# A nanobody against ferrous iron transport protein A

The target is bacterial ferrous iron transport protein A: MSRSLADLVPGESGLILTIAGDDAIATRILEMGLTPGARVAFVRTAPLGDPLEVEVRGYRLSLRRQDATRVLLDASSGTPPSASGKSNASP

The starting nanobody, numbered sequentially along its chain, is: EVKLVESGGGLVQPGGSLRLSCAASGSISSFLFIGWYRQTPGKQRDLVADISNSGSLHYGDSVKGRFTISRDNTKNTVYLQMNSLKPEDTAVYYCYGFDSDFEEYWGQGTQVTVSS

The predicted pose of the binder on its target:
């Protein structure tokens, strides 16, 4: 249905729609600054593909993919960037 | 340079328990994630469990409910309590740290064998 932060690749970004779940993990994700309405960009992954690093609110965070799947992106946020790295929603 | 040293591995019967310890030569509170991976021959290393600097816990699906990770920051030690062990838990268990510079740290590994 919707993409999650775990689905982003280098050069992509997306607008956070909501955080899945109402447990302690969801609370921790919100406390990190991964909140609805924030734009998050993929930066890189560790060599084994996990954890991943993202940029939000002007700073970088590292998180496990298990947690990244909780960060649901707005499907209409300009469509996830293409493999060529273009993701221009007009200002 | 932080070094990670595991202990507590060994041979145990199915249904048994073991407790692994990982002692760090420096502060474990400097790691974003610290915990355990395991590897069986011919496979890549899989996350068993870790704990973040904020206290978030992550478990692999096959160990959830049976294994418990904990840490003692004053002893720079992380623990893995393994209960209800199964033959498929047989592996080399590696202590793992990941810091804010996006660097990985690995221990030397300790063998856990679950066999009757």
């Amino acid at each position: 249905m919707s993409r999650s932060l775990a689905d982003l690749v280098p050069g992509e970004s997306g607008l956070i729609l909501t955080i899945a779940g109402d447990d302690a993990i969801a609370t921790r994700i919100l406390e990190m600054g991964l909140t609805p309405g924030a734009r998050v960009a993929f930066v890189r992954t560790a060599p084994l593909g996990d954890p991943l690093e993202v940029e939000v609110r002007g700073y970088r965070l590292s998180l496990r993919r298990q947690d990244a799947t909780r960060v649901l992106l707005d499907a209409s946020s300009g469509t996830p960037p293409s493999a060529s790295g273009k993701s221009n929603a007009s200002p | 340079e932080v070094k990670l040293v595991e202990s507590g591995g060994g041979l145990v019967q199915p249904g048994g328990s073991l407790r692994l310890s990982c002692a760090a030569s420096g502060s474990i509170s400097s790691f974003l994630f610290i915990g355990w991976y395991r590897q069986t021959p011919g496979k890549q290393r899989d996350l068993v469990a870790d704990i973040s600097n904020s206290g978030s816990l992550h478990y692999g699906d096959s160990v959830k409910g049976r294994f418990t990770i904990s840490r003692d920051n004053t002893k720079n030690t992380v623990y893995l309590q393994m209960n209800s062990l199964k033959p498929e838990d047989t592996a080399v268990y590696y202590c793992y740290g990941f810091d804010s510079d996006f660097e990985e740290y690995w221990g030397q590994g300790t063998q856990v064998t679950v066999s009757s």

All structures and binding effects described here are predicted by computation, not measured.

## The CDR3 loop

Step 1. The F102L+E104P variant is predicted to bind much worse than the starting design, our first reference. In that design, the binder's Phe102 lies against the target's Arg44, Thr45, Ala46 and Glu53, and Glu104 rests on the target's Pro47. The variant has no reliable docked structure. Losing a broad aromatic ring or constraining the backbone with proline could each be responsible.

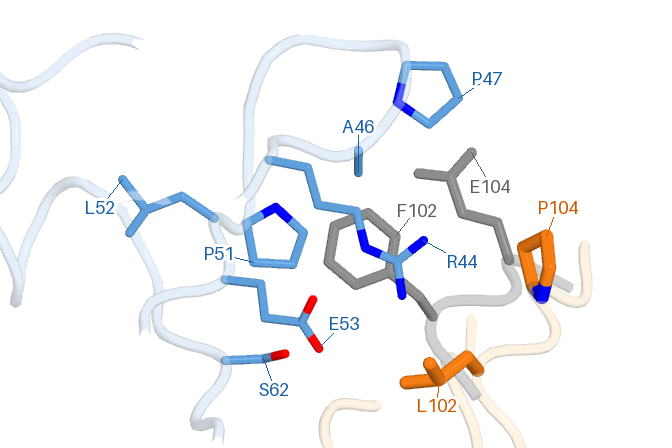
F102L+E104P overlaid on the earlier pose near target Arg44, Ala46 and Pro47, with old side chains gray, new ones orange and target residues blue. Dashes in these pictures mark polar contacts in a single prediction; the description keeps to bonds found in a majority of the models.

Step 2. With F98V+D101Q in place, the binder is expected to bind better, and this becomes the reference. Phe98 touches the target's Pro51, whereas the smaller Val98 meets both Ala46 and Pro51. Position 101 only grazes the target's Arg44, before and after. The binder's Phe102 also gains target Pro51, Leu52 and Ser62, so less bulk at 98 may let the loop settle closer.

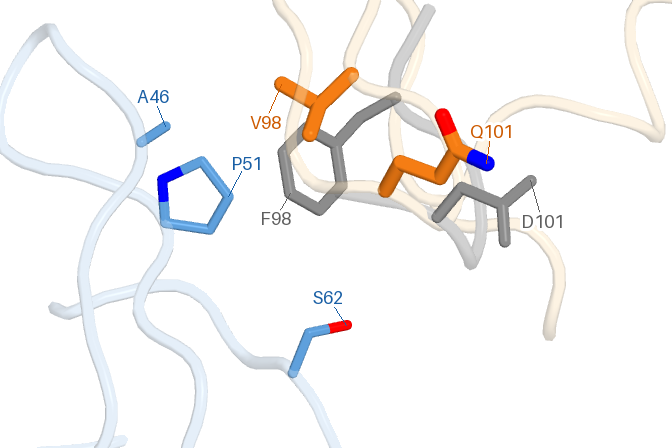
F98V+D101Q beside target Ala46, Pro51 and Ser62.

## CDR1, CDR2 and the neighboring CDR3 positions

Step 3. For S56Y+V98L, predicted affinity improves on the reference, and both replacements are carried forward. Ser56 hydrogen-bonds to the target's Arg28; Tyr56 instead packs against it, as aromatic rings often do with arginine, while the binder's His58 picks up a hydrogen bond to it. Leu98 keeps valine's contacts, and Phe102 loses target Pro51. The changes around Arg28 are a plausible source of the gain.

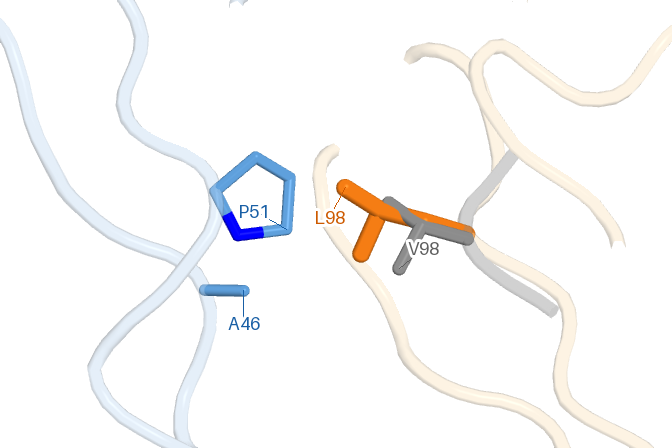
V98L against target Ala46 and Pro51.

Step 4. Modelled binding under F33P+Y56P is severely impaired, so the reference stays. The binder's Phe33 covers the target's Pro51, Ser62, Leu63 and Arg64, but Pro33 only brushes the first two. Pro56 touches target Ile25, Arg28 and Asp67, while His58 loses its bond to Arg28. Those added contacts apparently cannot offset the missing rings or the backbone restrictions of two prolines.

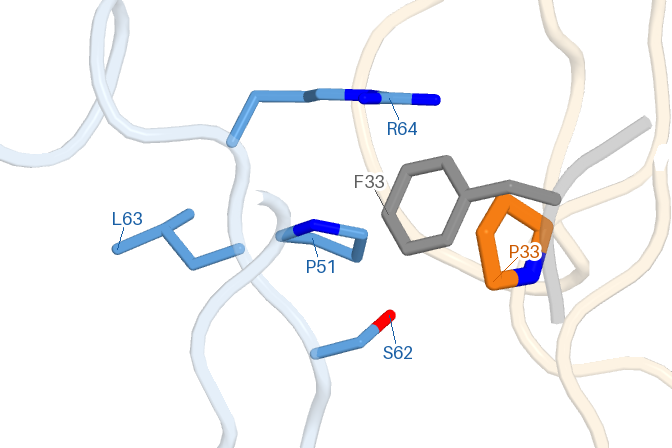
F33P facing target Pro51, Ser62, Leu63 and Arg64.

Step 5. The D50E+F102Y variant is predicted to bind far worse and is dropped. In the reference, the binder's Asp50 forms a salt bridge with the target's Arg64, and Phe102 fits closely against the target's strands and loop. Each replacement looks conservative, adding only a methylene or a hydroxyl, yet no dependable pose emerges. One or both sites may have little room to spare.

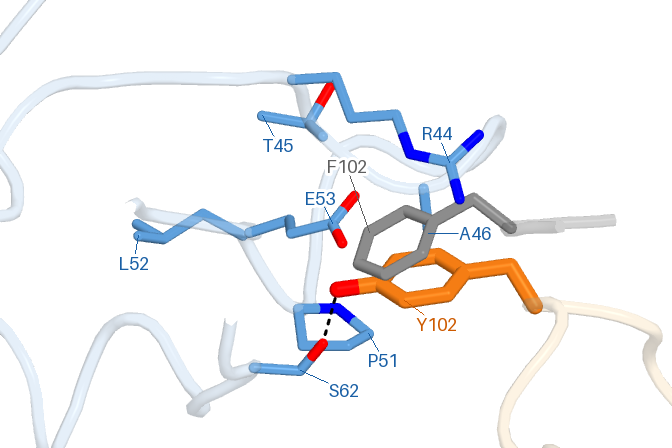
F102Y near target Arg44, Ala46, Glu53 and Ser62.

Step 6. With Y59N+E104Y, the binder is expected to bind worse, and the reference holds. Glu104 touches the target's Pro47 and hydrogen-bonds to the Leu48 backbone. Tyr104 spreads over Ala46, Pro47 and Leu48 and bonds to the backbone of target Asp50. Asn59 makes a backbone hydrogen bond to target Gln66, which Tyr59 scarcely reaches, and the binder's Tyr96 gains a bond to Arg64. These richer contacts do not explain the decline.

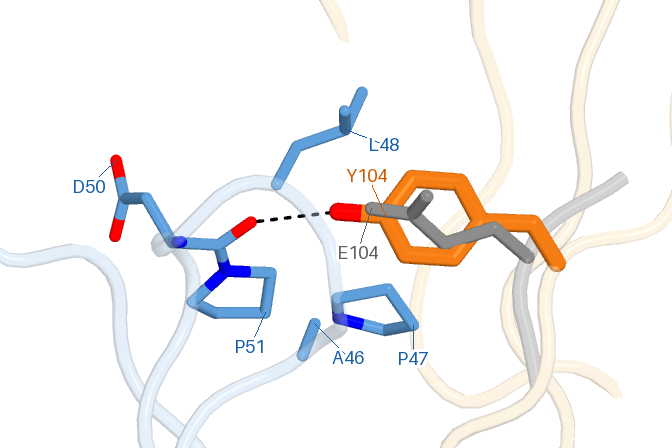
E104Y along target Ala46, Pro47, Leu48 and Asp50.

## Around binder positions 98 and 102

Step 7. Predicted affinity for L98S+S100K falls far below the reference, and neither replacement is kept. The variant cannot be placed reliably on the target. Serine removes the nonpolar bulk that Leu98 sets against the target's Ala46 and Pro51. Lysine introduces a positive charge where Ser100 skims the target's Arg44, so repulsion may contribute too.

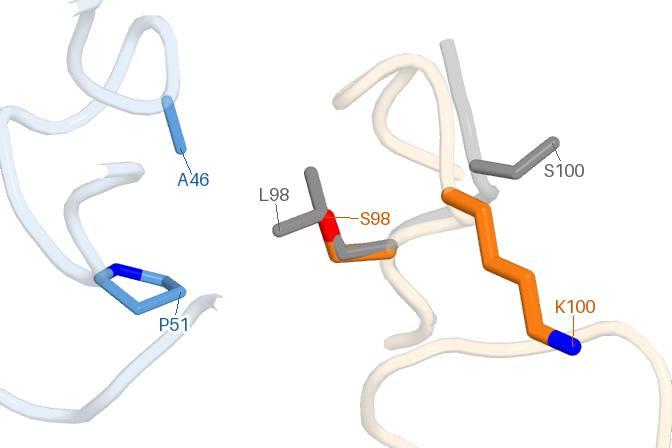
L98S+S100K superimposed on the earlier pose, with target Ala46 and Pro51.

Step 8. Under L57F+L98Y, modelled binding is badly impaired, with no trustworthy pose, and the reference remains. The binder's Leu57 hardly meets the target's Arg28, whereas Leu98 sits directly on Ala46 and Pro51. Tyrosine may be too large there, which would agree with the earlier gain when Phe98 is removed, though Phe57 cannot be excluded.

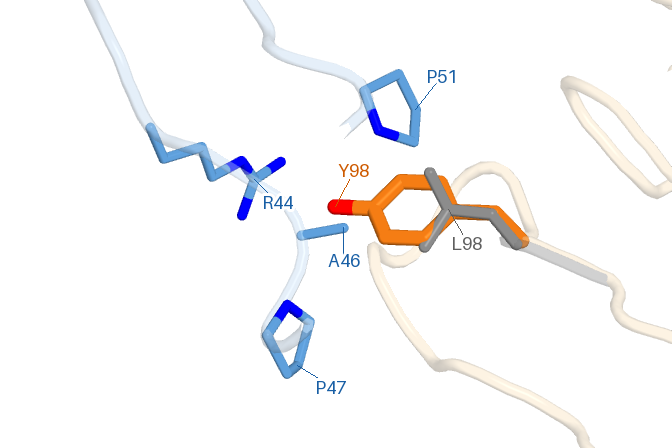
L98Y overlaid on the earlier pose beside target Ala46, Pro47 and Pro51.

Step 9. The L57I+F102N variant is predicted to bind much worse and is set aside. Again, its position on the target is uncertain. Isoleucine is a mild change at the edge of the interface, so suspicion falls mainly on Asn102. A small polar amide is unlikely to cover the surface that phenylalanine spans from the target's Arg44 to Ser62.

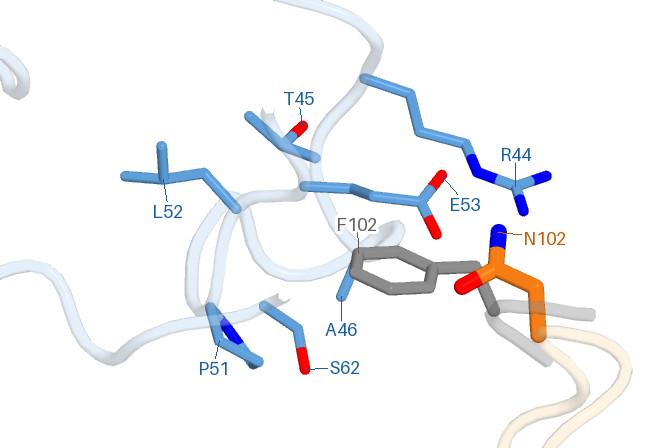
F102N superimposed on the earlier pose among target Arg44, Leu52, Glu53 and Ser62.

## The target's Arg28 helix and Pro47 loop

Step 10. With Y56F+S100E, the binder is expected to bind about as well, so the reference is retained. Phe56 keeps tyrosine's contact with the target's Arg28 and adds Ile29, Met32 and Asp67, but His58 loses its hydrogen bond to Arg28. Glu100, like serine, only skirts the target's Arg44. The tyrosine hydroxyl appears dispensable, although gains and losses could be cancelling.

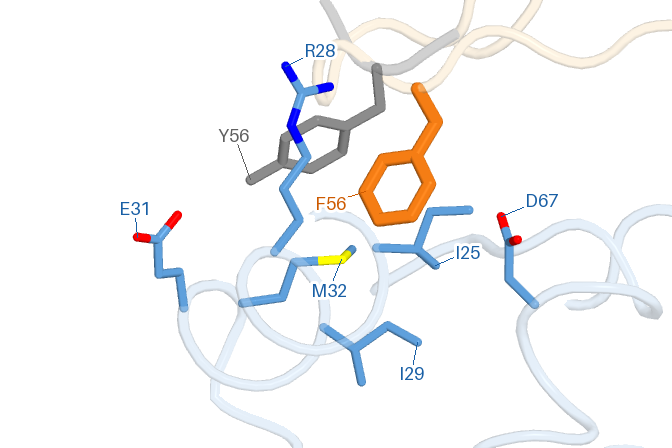
Y56F beside target Arg28, Ile29, Met32 and Asp67.

Step 11. For L98V+E104Q, predicted affinity drops sharply, no convincing pose is found, and the reference stands. Valine at 98 serves well in step 2, which points toward Gln104. Glutamine retains the shape that Glu104 presents to the target's Pro47 and Leu48 but lacks its charge. That charge may matter, although valine now sits in a different background and could share the blame.

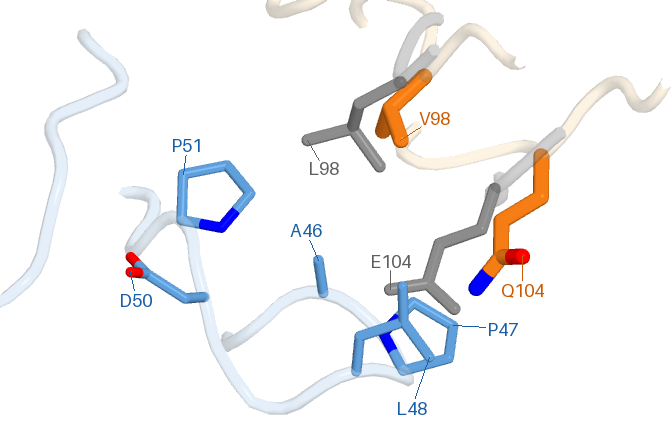
L98V+E104Q near target Ala46, Pro47, Leu48 and Pro51.

## The target's Ser62 strand and its surroundings

Step 12. Modelled binding under L32D+F33S is greatly weakened, and the pair is discarded. Asp32 packs against the target's Ser62 more than Leu32 does, but Ser33 gives up phenylalanine's patch and just grazes Arg64. The hydrogen bonds from the binder's His58 and Glu104 to target Arg28 and Leu48 also disappear, suggesting that the whole interface loosens.

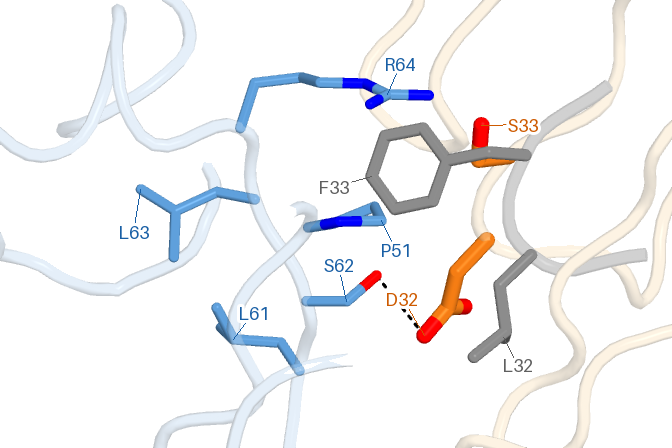
L32D+F33S facing target Pro51, Ser62, Leu63 and Arg64.

Step 13. The L57H+F102L variant is predicted to bind far worse, leaving the reference unchanged. Leu102 holds only the target's Arg44, abandoning Thr45, Ala46, Leu52, Glu53 and Ser62. His57 makes no lasting contact, and His58 loses its Arg28 bond, although Tyr56 gains target Ile25. Leucine is hydrophobic but seemingly cannot stand in for a flat ring.

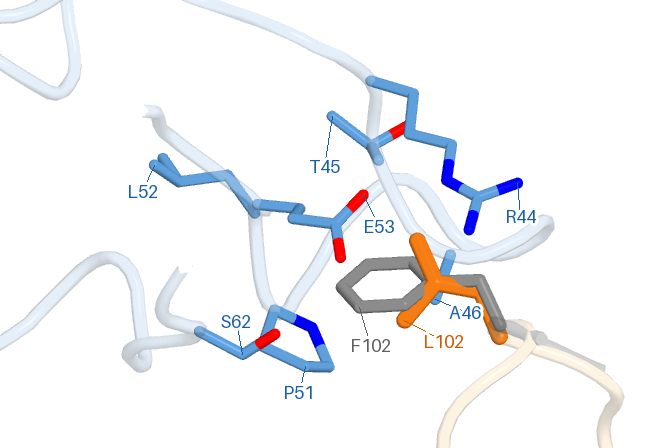
F102L with target Arg44, Thr45, Ala46, Glu53 and Ser62.

## Charged and polar contacts at the interface edges

Step 14. With S54D+E104D, the binder is expected to bind better, and this becomes the reference. Ser54 has no stable target contact at this stage, whereas Asp54 forms a salt bridge with the target's Arg28. Asp104 keeps the negative charge and the Pro47 contact but loses the bond to the Leu48 backbone, and His58 releases Arg28. The new charge pair probably outweighs these losses, though it is not tested alone.

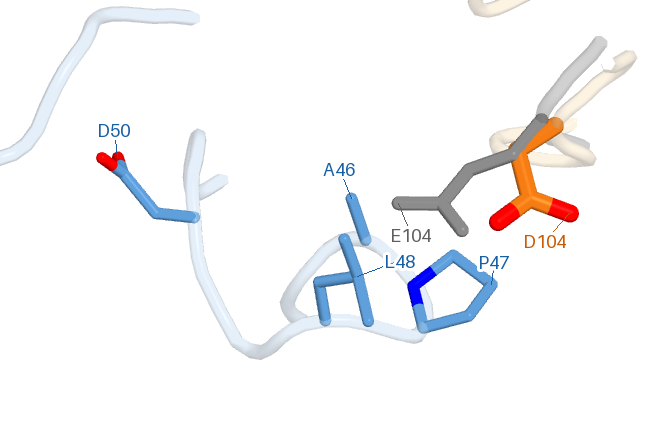
E104D beside target Pro47 and Leu48.

## The aromatic contacts across the binding face

Step 15. Predicted affinity for F33M+F102M declines steeply from the reference, which is kept. Met33 touches the target's Pro51 and Arg64 but loses Ser62 and Leu63. Met102 retains much of phenylalanine's footprint but loses target Leu52 and Ser62. Flexible chains likely fill these surfaces less well than rigid rings.

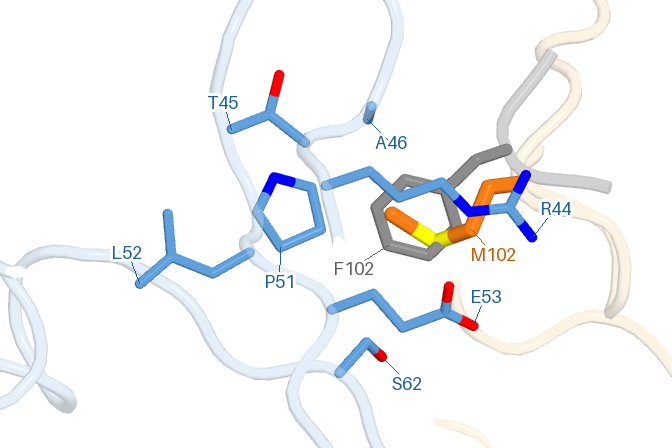
F102M among target Arg44, Ala46, Leu52, Glu53 and Ser62.

Step 16. Under S52G+Y56K, modelled binding is strongly impaired, so neither replacement is adopted. The binder's Ser52 hydrogen-bonds to the target's Arg28 and Tyr56 packs against it. Gly52 loses that bond, and Lys56 barely reaches the arginine. Placing lysine beside another positive charge probably adds to the cost.

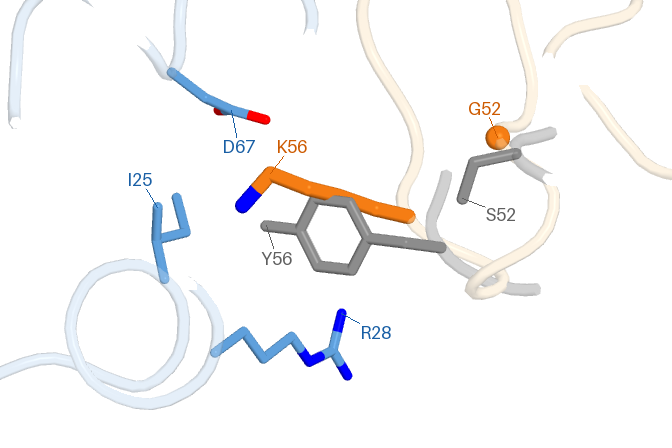
S52G+Y56K near target Ile25, Arg28 and Asp67.

Step 17. The L32I+F33W variant is predicted to bind much worse and is not kept. Ile32, like leucine, only brushes the target's Ser62. Trp33 keeps target Pro51, Ser62 and Leu63, adds Arg64 and hydrogen-bonds to Ser62. The contacts do not account for the loss, though the larger ring might strain the fit.

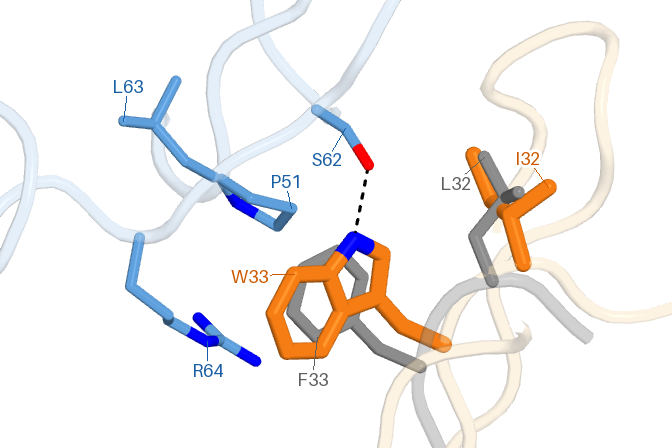
L32I+F33W against target Pro51, Ser62, Leu63 and Arg64.

Step 18. With F33M+D104V, the binder is expected to bind far worse, and the reference stays. Met33 trades the target's Leu63 for Arg64, while Val104 still touches Pro47 but carries no charge. The binder's Phe102 gains target Pro51, but Leu98 loses Ala46 and Gln101 loses a backbone hydrogen bond to Arg44. Either replacement could be unsettling CDR3.

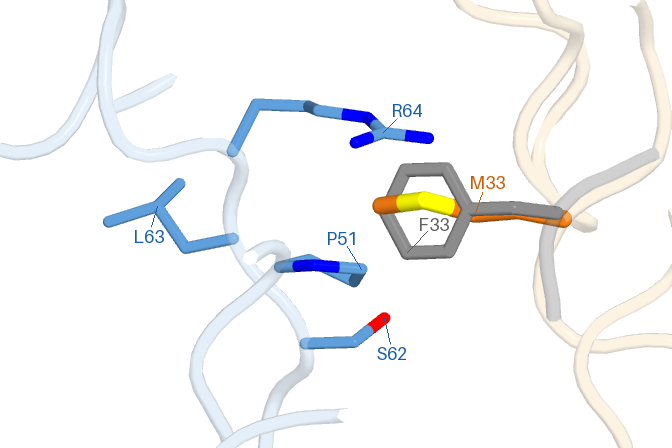
F33M beside target Pro51, Ser62, Leu63 and Arg64.

## What this target wants from a binder

The best design comes from step 14 and carries S54D+S56Y+F98L+D101Q+E104D. It is predicted to bind far better than the start, with moderate confidence in the modelled interface.

Its sequence is: EVKLVESGGGLVQPGGSLRLSCAASGSISSFLFIGWYRQTPGKQRDLVADISNDGYLHYGDSVKGRFTISRDNTKNTVYLQMNSLKPEDTAVYYCYGLDSQFEDYWGQGTQVTVSS

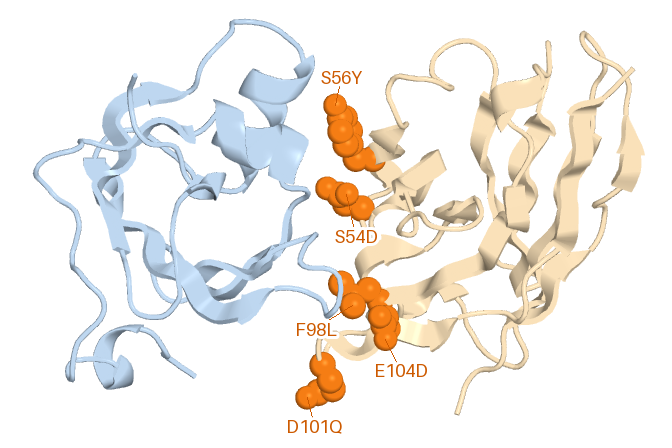
The final complex, with the target pale blue, the binder pale orange and side chains that differ from the start as orange spheres.

Because replacements always come in pairs, individual preferences remain inferences. The predictions favor phenylalanine at binder positions 33 and 102, covering the target's Pro51, Ser62 and Leu63 and its Arg44–Glu53 surface, respectively. Every variant that alters either ring fares much worse. Position 98 appears to suit an aliphatic side chain, leucine or possibly valine, against target Ala46 and Pro51.

They also favor acids facing the target's arginines: Asp50 opposite Arg64, and Asp54 opposite Arg28, supported by Ser52 and an aromatic ring at 56. An acid is preferred at 104 too, although no salt bridge explains why. The binder's Tyr37, Leu47, His58 and Trp106 complete the interface around target Leu48, Arg64, Gln66 and Asp67, but are never varied.

The predictions argue against lysine near the target's arginines, proline at the contact positions tried, and polar or aromatic residues at 98. Extra contacts alone do not reliably signal better predicted binding.